# Side-chain swaps in a nanobody designed against a HigA antidote protein

The target was a HigA family addiction module antidote protein from Bacteroidales, possibly a single domain of it.

Target sequence: MNELTAYIPTHPGAVIKEELEYRQISQKKFAELVSMPYSMLNEILNGKRPVSAEFALSVEAALGISADLLGRMQTRYNFTLARKDQKTLARLDAIRNICASLL

Starting nanobody, numbered sequentially like the target: QVQLVESGGGLVQPGGSLRLSCVASGFTLRDYYANWFRQAPGKEREFVAGVRWNRGRTYYADSVKGRFTVSRDDAKNTVYLQMNSLKPEDTGVYYCKRFLLELLVFLWGQGTQVTVSS

All structures and changes in binding were computed, and none was checked experimentally.

## p.Arg52His + p.Phe106Leu

The variant p.Arg52His + p.Phe106Leu was predicted to destabilize the complex relative to the template, the best design so far and initially the starting nanobody. In CDR2, Arg52 had formed a salt bridge with target Glu19 and touched Tyr22. In CDR3, Phe106 had lain against target Thr10, Ala14, Val15 and Glu18. Shorter, mostly uncharged histidine and smaller leucine may have weakened both sites, but the variant could not be placed reliably.

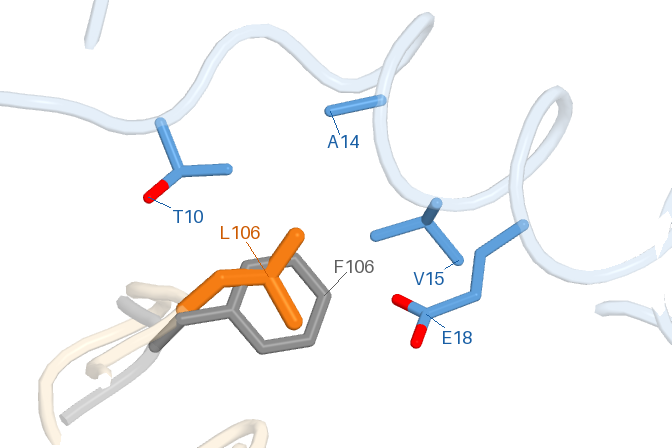
The p.Phe106Leu swap near target Thr10, Ala14, Val15 and Glu18, with the old side chain gray, the new one orange and target residues blue. In every panel, a dashed line is a polar contact in that particular model; the text counts only contacts that most of the models share.

## p.Leu103Ile

With p.Leu103Ile, predicted affinity was essentially unchanged, and the template was kept. Like leucine, isoleucine at this CDR3 position touched target Leu4 and Tyr7, although it lost Glu3. Binder Arg52 also lost contact with target Tyr22. The site apparently accepted either aliphatic shape.

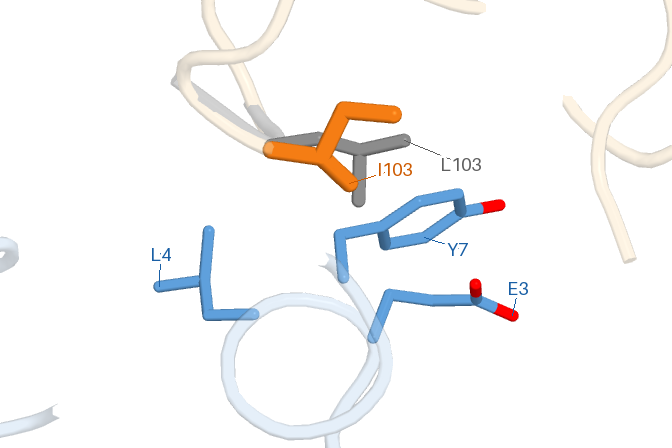
The p.Leu103Ile swap beside target Glu3, Leu4 and Tyr7.

## p.Tyr32Gly + p.Asn35Tyr

The calculation disfavored p.Tyr32Gly + p.Asn35Tyr, both in CDR1. Tyr32 had covered target Ile65 and Leu69, and Asn35 had hydrogen-bonded to target Tyr22. Glycine removed a packing surface, while tyrosine may have crowded position 35. Without a dependable model of the complex, neither explanation could be checked.

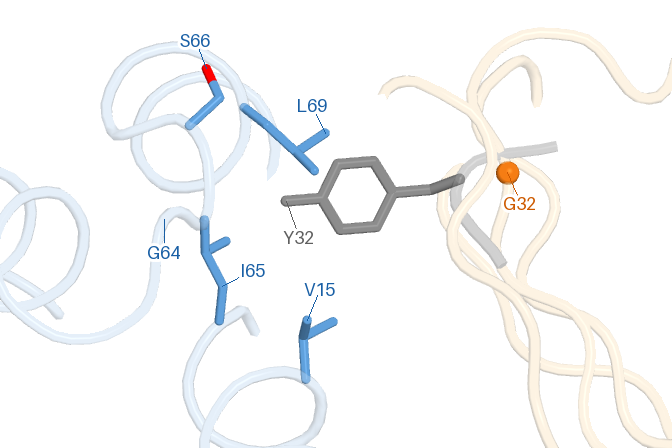
The p.Tyr32Gly swap near target Ile65, Ser66 and Leu69.

## p.Leu103Ile + p.Val105Ala

The CDR3 pair p.Leu103Ile + p.Val105Ala was neutral in the calculation and was not retained. Both original side chains had rested on target Tyr7. Ile103 instead made a backbone hydrogen bond to target Arg76, and Ala105 only grazed Ile8 and Thr10, suggesting that valine's bulk was dispensable.

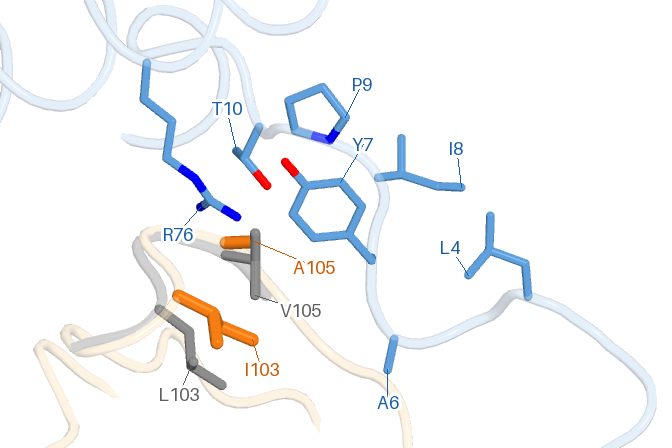
The p.Leu103Ile + p.Val105Ala swaps near target Tyr7, Ile8, Thr10 and Arg76.

## p.Tyr59Glu + p.Phe99Glu

Predicted affinity was lower for p.Tyr59Glu + p.Phe99Glu, whose binding mode remained uncertain. Phe99 in CDR3 had contacted target Val15, Leu69 and Met73, a nonpolar patch where burying a carboxylate would probably be costly. Tyr59 in CDR2 had only brushed target Glu19, Tyr22 and Arg23, and a glutamate there might also have repelled Glu19.

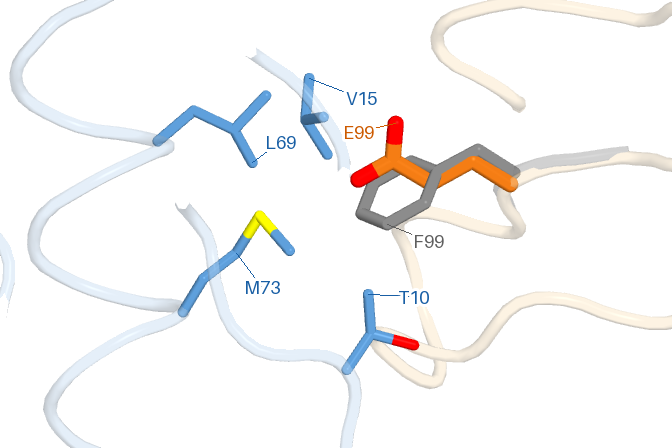
The p.Phe99Glu swap, overlaid on the template's pose, near target Val15, Leu69 and Met73.

## p.Tyr33Phe + p.Arg55Asp + p.Phe99Leu + p.Leu103Ile

Together, p.Tyr33Phe + p.Arg55Asp + p.Phe99Leu + p.Leu103Ile were predicted to stabilize the complex, and this variant became the template. Lacking a hydroxyl, CDR1 residue 33 exchanged its hydrogen bond to target Glu18 for packing against Val15. Leu99 retained target Met73 and Ile103 retained Tyr7, while CDR2 residue 55 had no persistent contact before or after.

Binder Arg52 left target Tyr22 and hydrogen-bonded to the Leu63 backbone, although it approached the like-charged Arg23. Binder Arg57 gained packing against Arg23, and Leu101 lost it against target Leu69. No single swap could be credited.

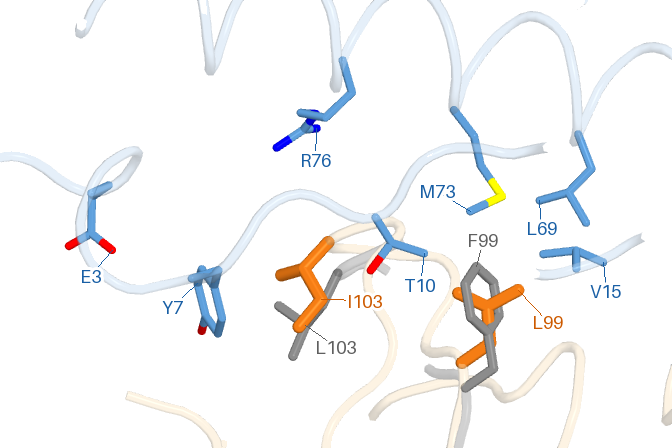
The p.Leu103Ile + p.Phe99Leu swaps near target Tyr7, Val15, Leu69 and Met73.

## p.Phe33Met + p.Arg57Ile + p.Leu99Ile + p.Phe106Pro

The combination p.Phe33Met + p.Arg57Ile + p.Leu99Ile + p.Phe106Pro was strongly disfavored by the calculation and gave no credible pose. Binder residues 33, 57 and 99 had touched target Val15, Arg23 and Met73, respectively. Phe106 had supplied both ring contacts and a backbone hydrogen bond to target Thr10. Proline lacks an aromatic ring and an amide hydrogen, making it a plausible but unproven cause.

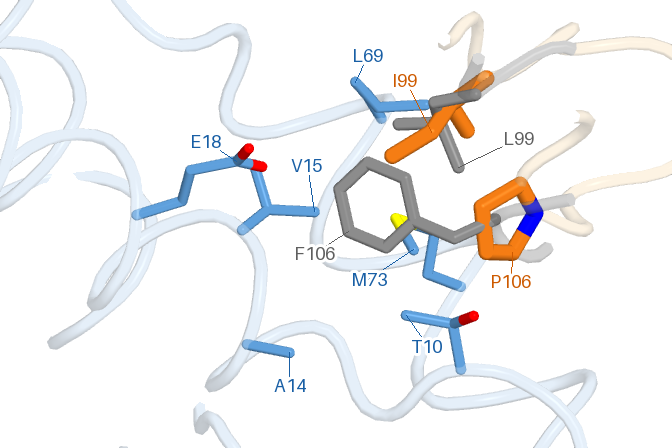
The p.Phe106Pro + p.Leu99Ile swaps near target Thr10, Val15, Glu18 and Met73.

## p.Tyr32Leu

On its own, p.Tyr32Leu lowered predicted affinity. Tyr32 had spanned target Ile65, Ser66 and Leu69 and hydrogen-bonded to the Ser66 backbone, whereas leucine reached only Leu69. Binder Arg57 also lost its packing against target Arg23. Hydrophobicity alone seemed insufficient to replace tyrosine's reach and hydrogen bonding.

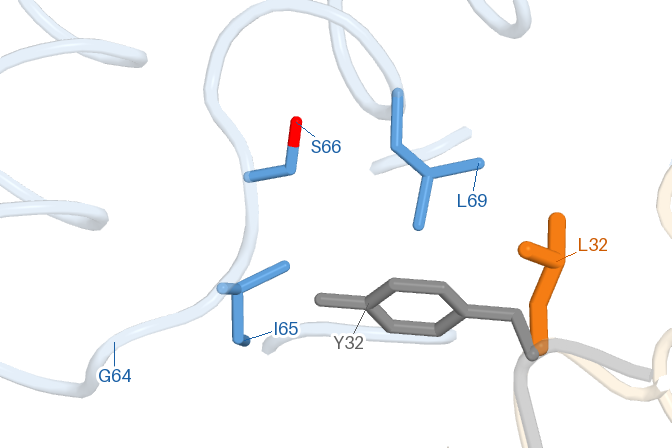
The p.Tyr32Leu swap beside target Ile65, Ser66 and Leu69.

## p.Val105Ala + p.Phe106Leu

A less stable complex was predicted for p.Val105Ala + p.Phe106Leu. Ala105 gave up valine's packing against target Tyr7, Pro9 and Thr10. Leu106 kept the backbone hydrogen bond to Thr10 but no longer reached Ala14, Val15 or Glu18. Binder Phe33, Asn35 and Lys97 gained contacts with Glu18, while Phe33 left Val15 and Tyr59 lost a hydrogen bond to target Glu19. Since Ala105 had been tolerated earlier, the missing ring was the likelier cause.

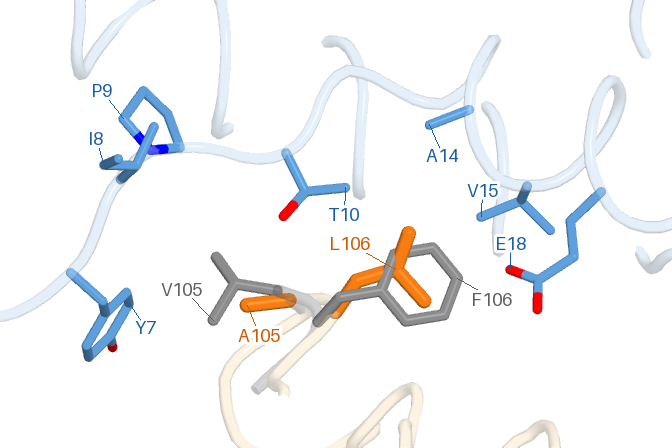
The p.Phe106Leu + p.Val105Ala swaps near target Tyr7, Thr10, Val15 and Glu18.

## p.Tyr32Ser + p.Arg52Ala + p.Arg57Pro + p.Leu99Ser

Predicted affinity was much lower with p.Tyr32Ser + p.Arg52Ala + p.Arg57Pro + p.Leu99Ser, and no reliable arrangement emerged. The swaps removed the ring beside target Ile65 and Leu69, the charge paired with Glu19, and the side chains touching Arg23 and Met73. These losses probably compounded one another.

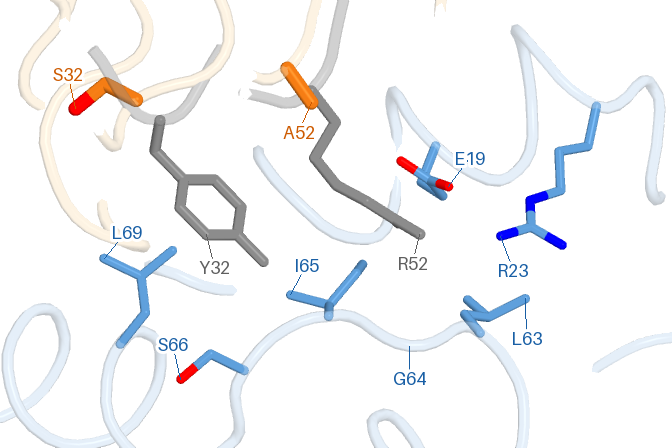
The p.Arg52Ala + p.Tyr32Ser swaps, overlaid on the template's pose, near target Glu19, Leu63, Ser66 and Leu69.

## p.Asp31Thr + p.Leu100Ile

The calculation favored p.Asp31Thr + p.Leu100Ile, and both swaps entered the template. Neither position, in CDR1 and CDR3 respectively, consistently touched the target before or after. Binder Arg52 gained packing against target Gly64 and Asn54 hydrogen-bonded to its backbone, while Asn35 and Val105 lost packing against target Tyr22 and Thr10. The β-branched replacements may have adjusted the loops indirectly.

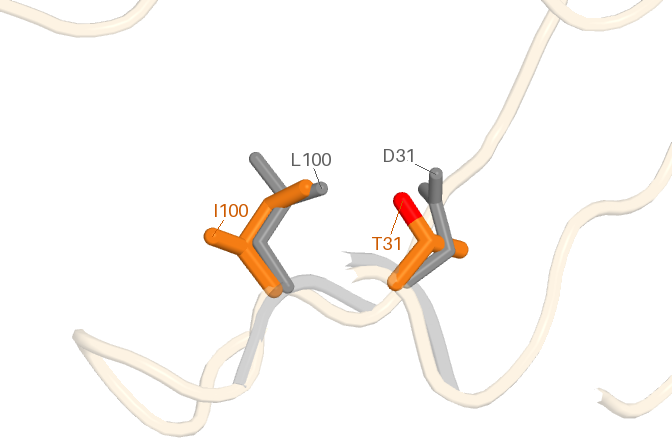
The p.Asp31Thr + p.Leu100Ile swaps, with no target residue close enough to draw.

## p.Leu99Gly + p.Leu104Glu

The pair p.Leu99Gly + p.Leu104Glu was predicted to destabilize the complex severely, and its position on the target was unresolved. Leu99 had contacted target Leu69 and Met73, and CDR3 Leu104 had lain against Arg72, Met73 and Arg76. Glutamate might have paired with those arginines, but any such benefit apparently did not offset losing both leucines around Met73.

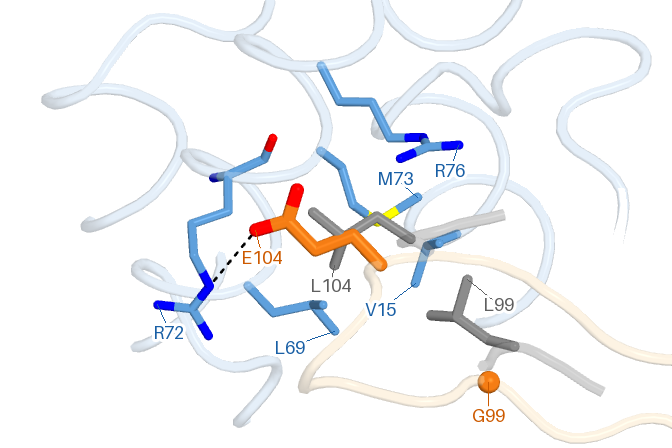
The p.Leu104Glu + p.Leu99Gly swaps near target Leu69, Arg72, Met73 and Arg76.

## p.Arg52Pro + p.Leu101Arg + p.Ile103Met + p.Leu107Phe

For p.Arg52Pro + p.Leu101Arg + p.Ile103Met + p.Leu107Phe, predicted affinity fell sharply and the pose could not be trusted. Proline could not reproduce Arg52's salt bridge to target Glu19. In CDR3, Arg101 introduced a positive charge where leucine had skirted target Leu69 and Arg72, while residues 103 and 107 had both touched target Tyr7. Their separate effects remained unknown.

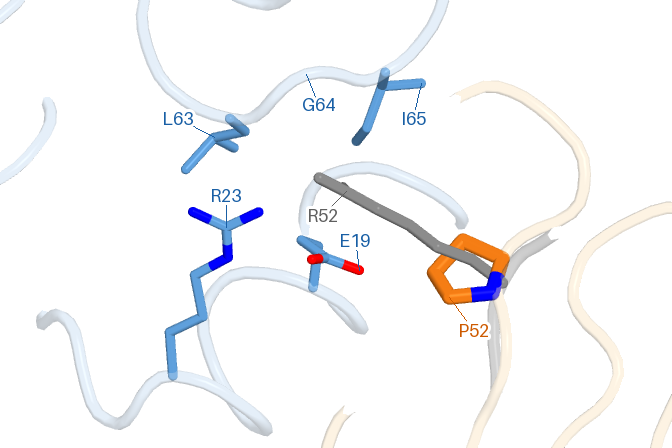
The p.Arg52Pro swap near target Glu19, Arg23, Leu63 and Gly64.

## p.Leu29Val

The CDR1 swap p.Leu29Val raised predicted affinity and was carried forward. Neither side chain made lasting contact with the target, and the only interface change was that binder Arg57 stopped packing against target Arg23. The contacts did not explain the gain.

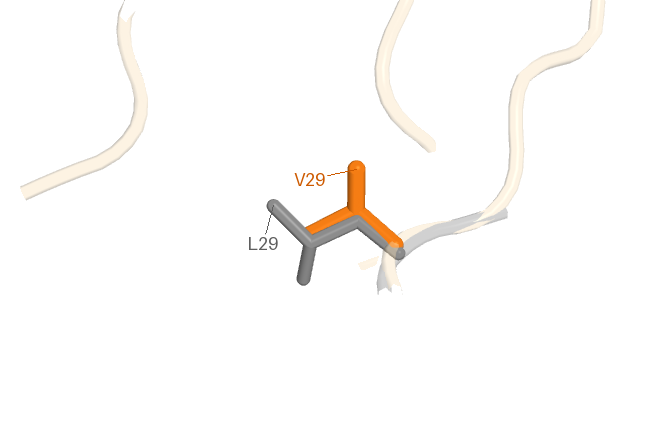
The p.Leu29Val swap, with no target residue near enough to show.

## p.Arg57Trp

In CDR2, p.Arg57Trp was disfavored by the calculation. Tryptophan removed the positive charge near target Arg23 and packed against that residue, but binder Asn54 lost its hydrogen bond to the target Gly64 backbone. The bulky ring may have disturbed the loop enough to outweigh any relief from repulsion.

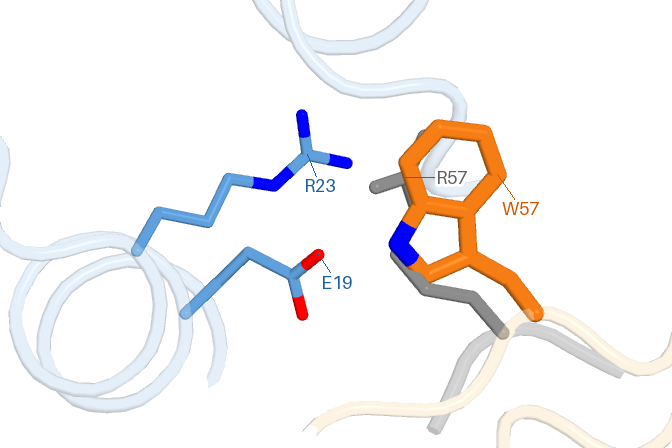
The p.Arg57Trp swap beside target Glu19 and Arg23.

## p.Asn35Val + p.Val105Ala

Predicted affinity was higher with p.Asn35Val + p.Val105Ala, and both swaps were adopted. Asn35 had by then made only marginal contact with target Glu18 and Tyr22, whereas nonpolar valine packed against Tyr22. Ala105 relinquished packing against target Tyr7 and Thr10. Binder framework Asp62 gained a hydrogen bond to target Gln24, while Leu99 and Leu107 lost target Leu69 and Tyr7, respectively. Val35 plausibly contributed, although it was never tested alone.

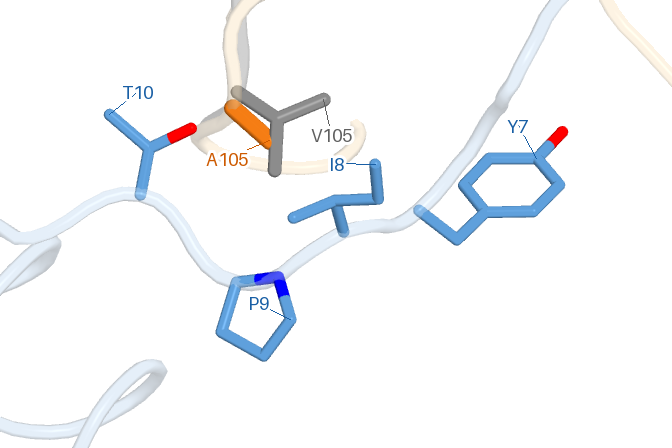
The p.Val105Ala swap near target Tyr7, Ile8, Pro9 and Thr10.

## Final design and target preferences

The best design carried p.Leu29Val + p.Asp31Thr + p.Tyr33Phe + p.Asn35Val + p.Arg55Asp + p.Phe99Leu + p.Leu100Ile + p.Leu103Ile + p.Val105Ala. Its interface was modelled with confidence, and its predicted affinity was far higher than that of the starting nanobody.

Final sequence: QVQLVESGGGLVQPGGSLRLSCVASGFTVRTYFAVWFRQAPGKEREFVAGVRWNDGRTYYADSVKGRFTVSRDDAKNTVYLQMNSLKPEDTGVYYCKRLILEILAFLWGQGTQVTVSS

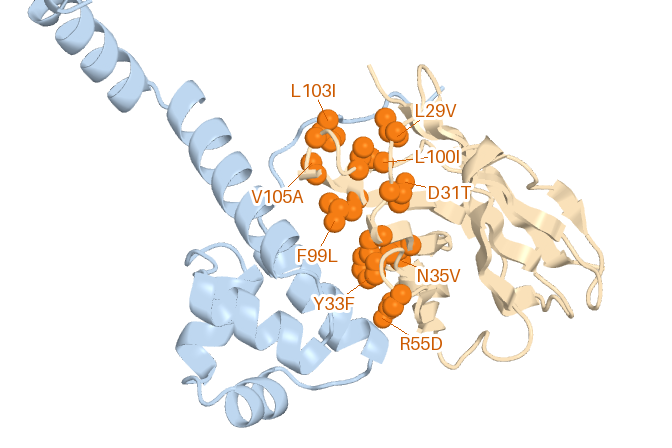
The final complex, with the target pale blue, the binder pale orange and side chains differing from the start as orange spheres.

The predictions favored nonpolar contacts combined with specific polar ones. Binder Phe33, Val35 and framework Phe47 gathered around target Tyr22, Leu99 and Leu104 covered target Met73, and Ile103 met target Tyr7. Binder Arg52 and Lys97 supplied positive charges for target Glu19 and Glu18, while Arg52, Asn54 and Tyr32 hydrogen-bonded to the target backbone at Leu63, Gly64 and Ser66. Aromatic rings were preferred at binder position 32, beside target Leu69, and probably at 106, beside Thr10 and Val15. Position 105 tolerated a small side chain.

The clearest changes to avoid were leucine at binder position 32 and tryptophan at 57, each disfavored alone. Replacing Arg52 or Phe106, or putting glycine or polar side chains at 99 or glutamate at 104, was also disfavored, although these swaps were only tested alongside others.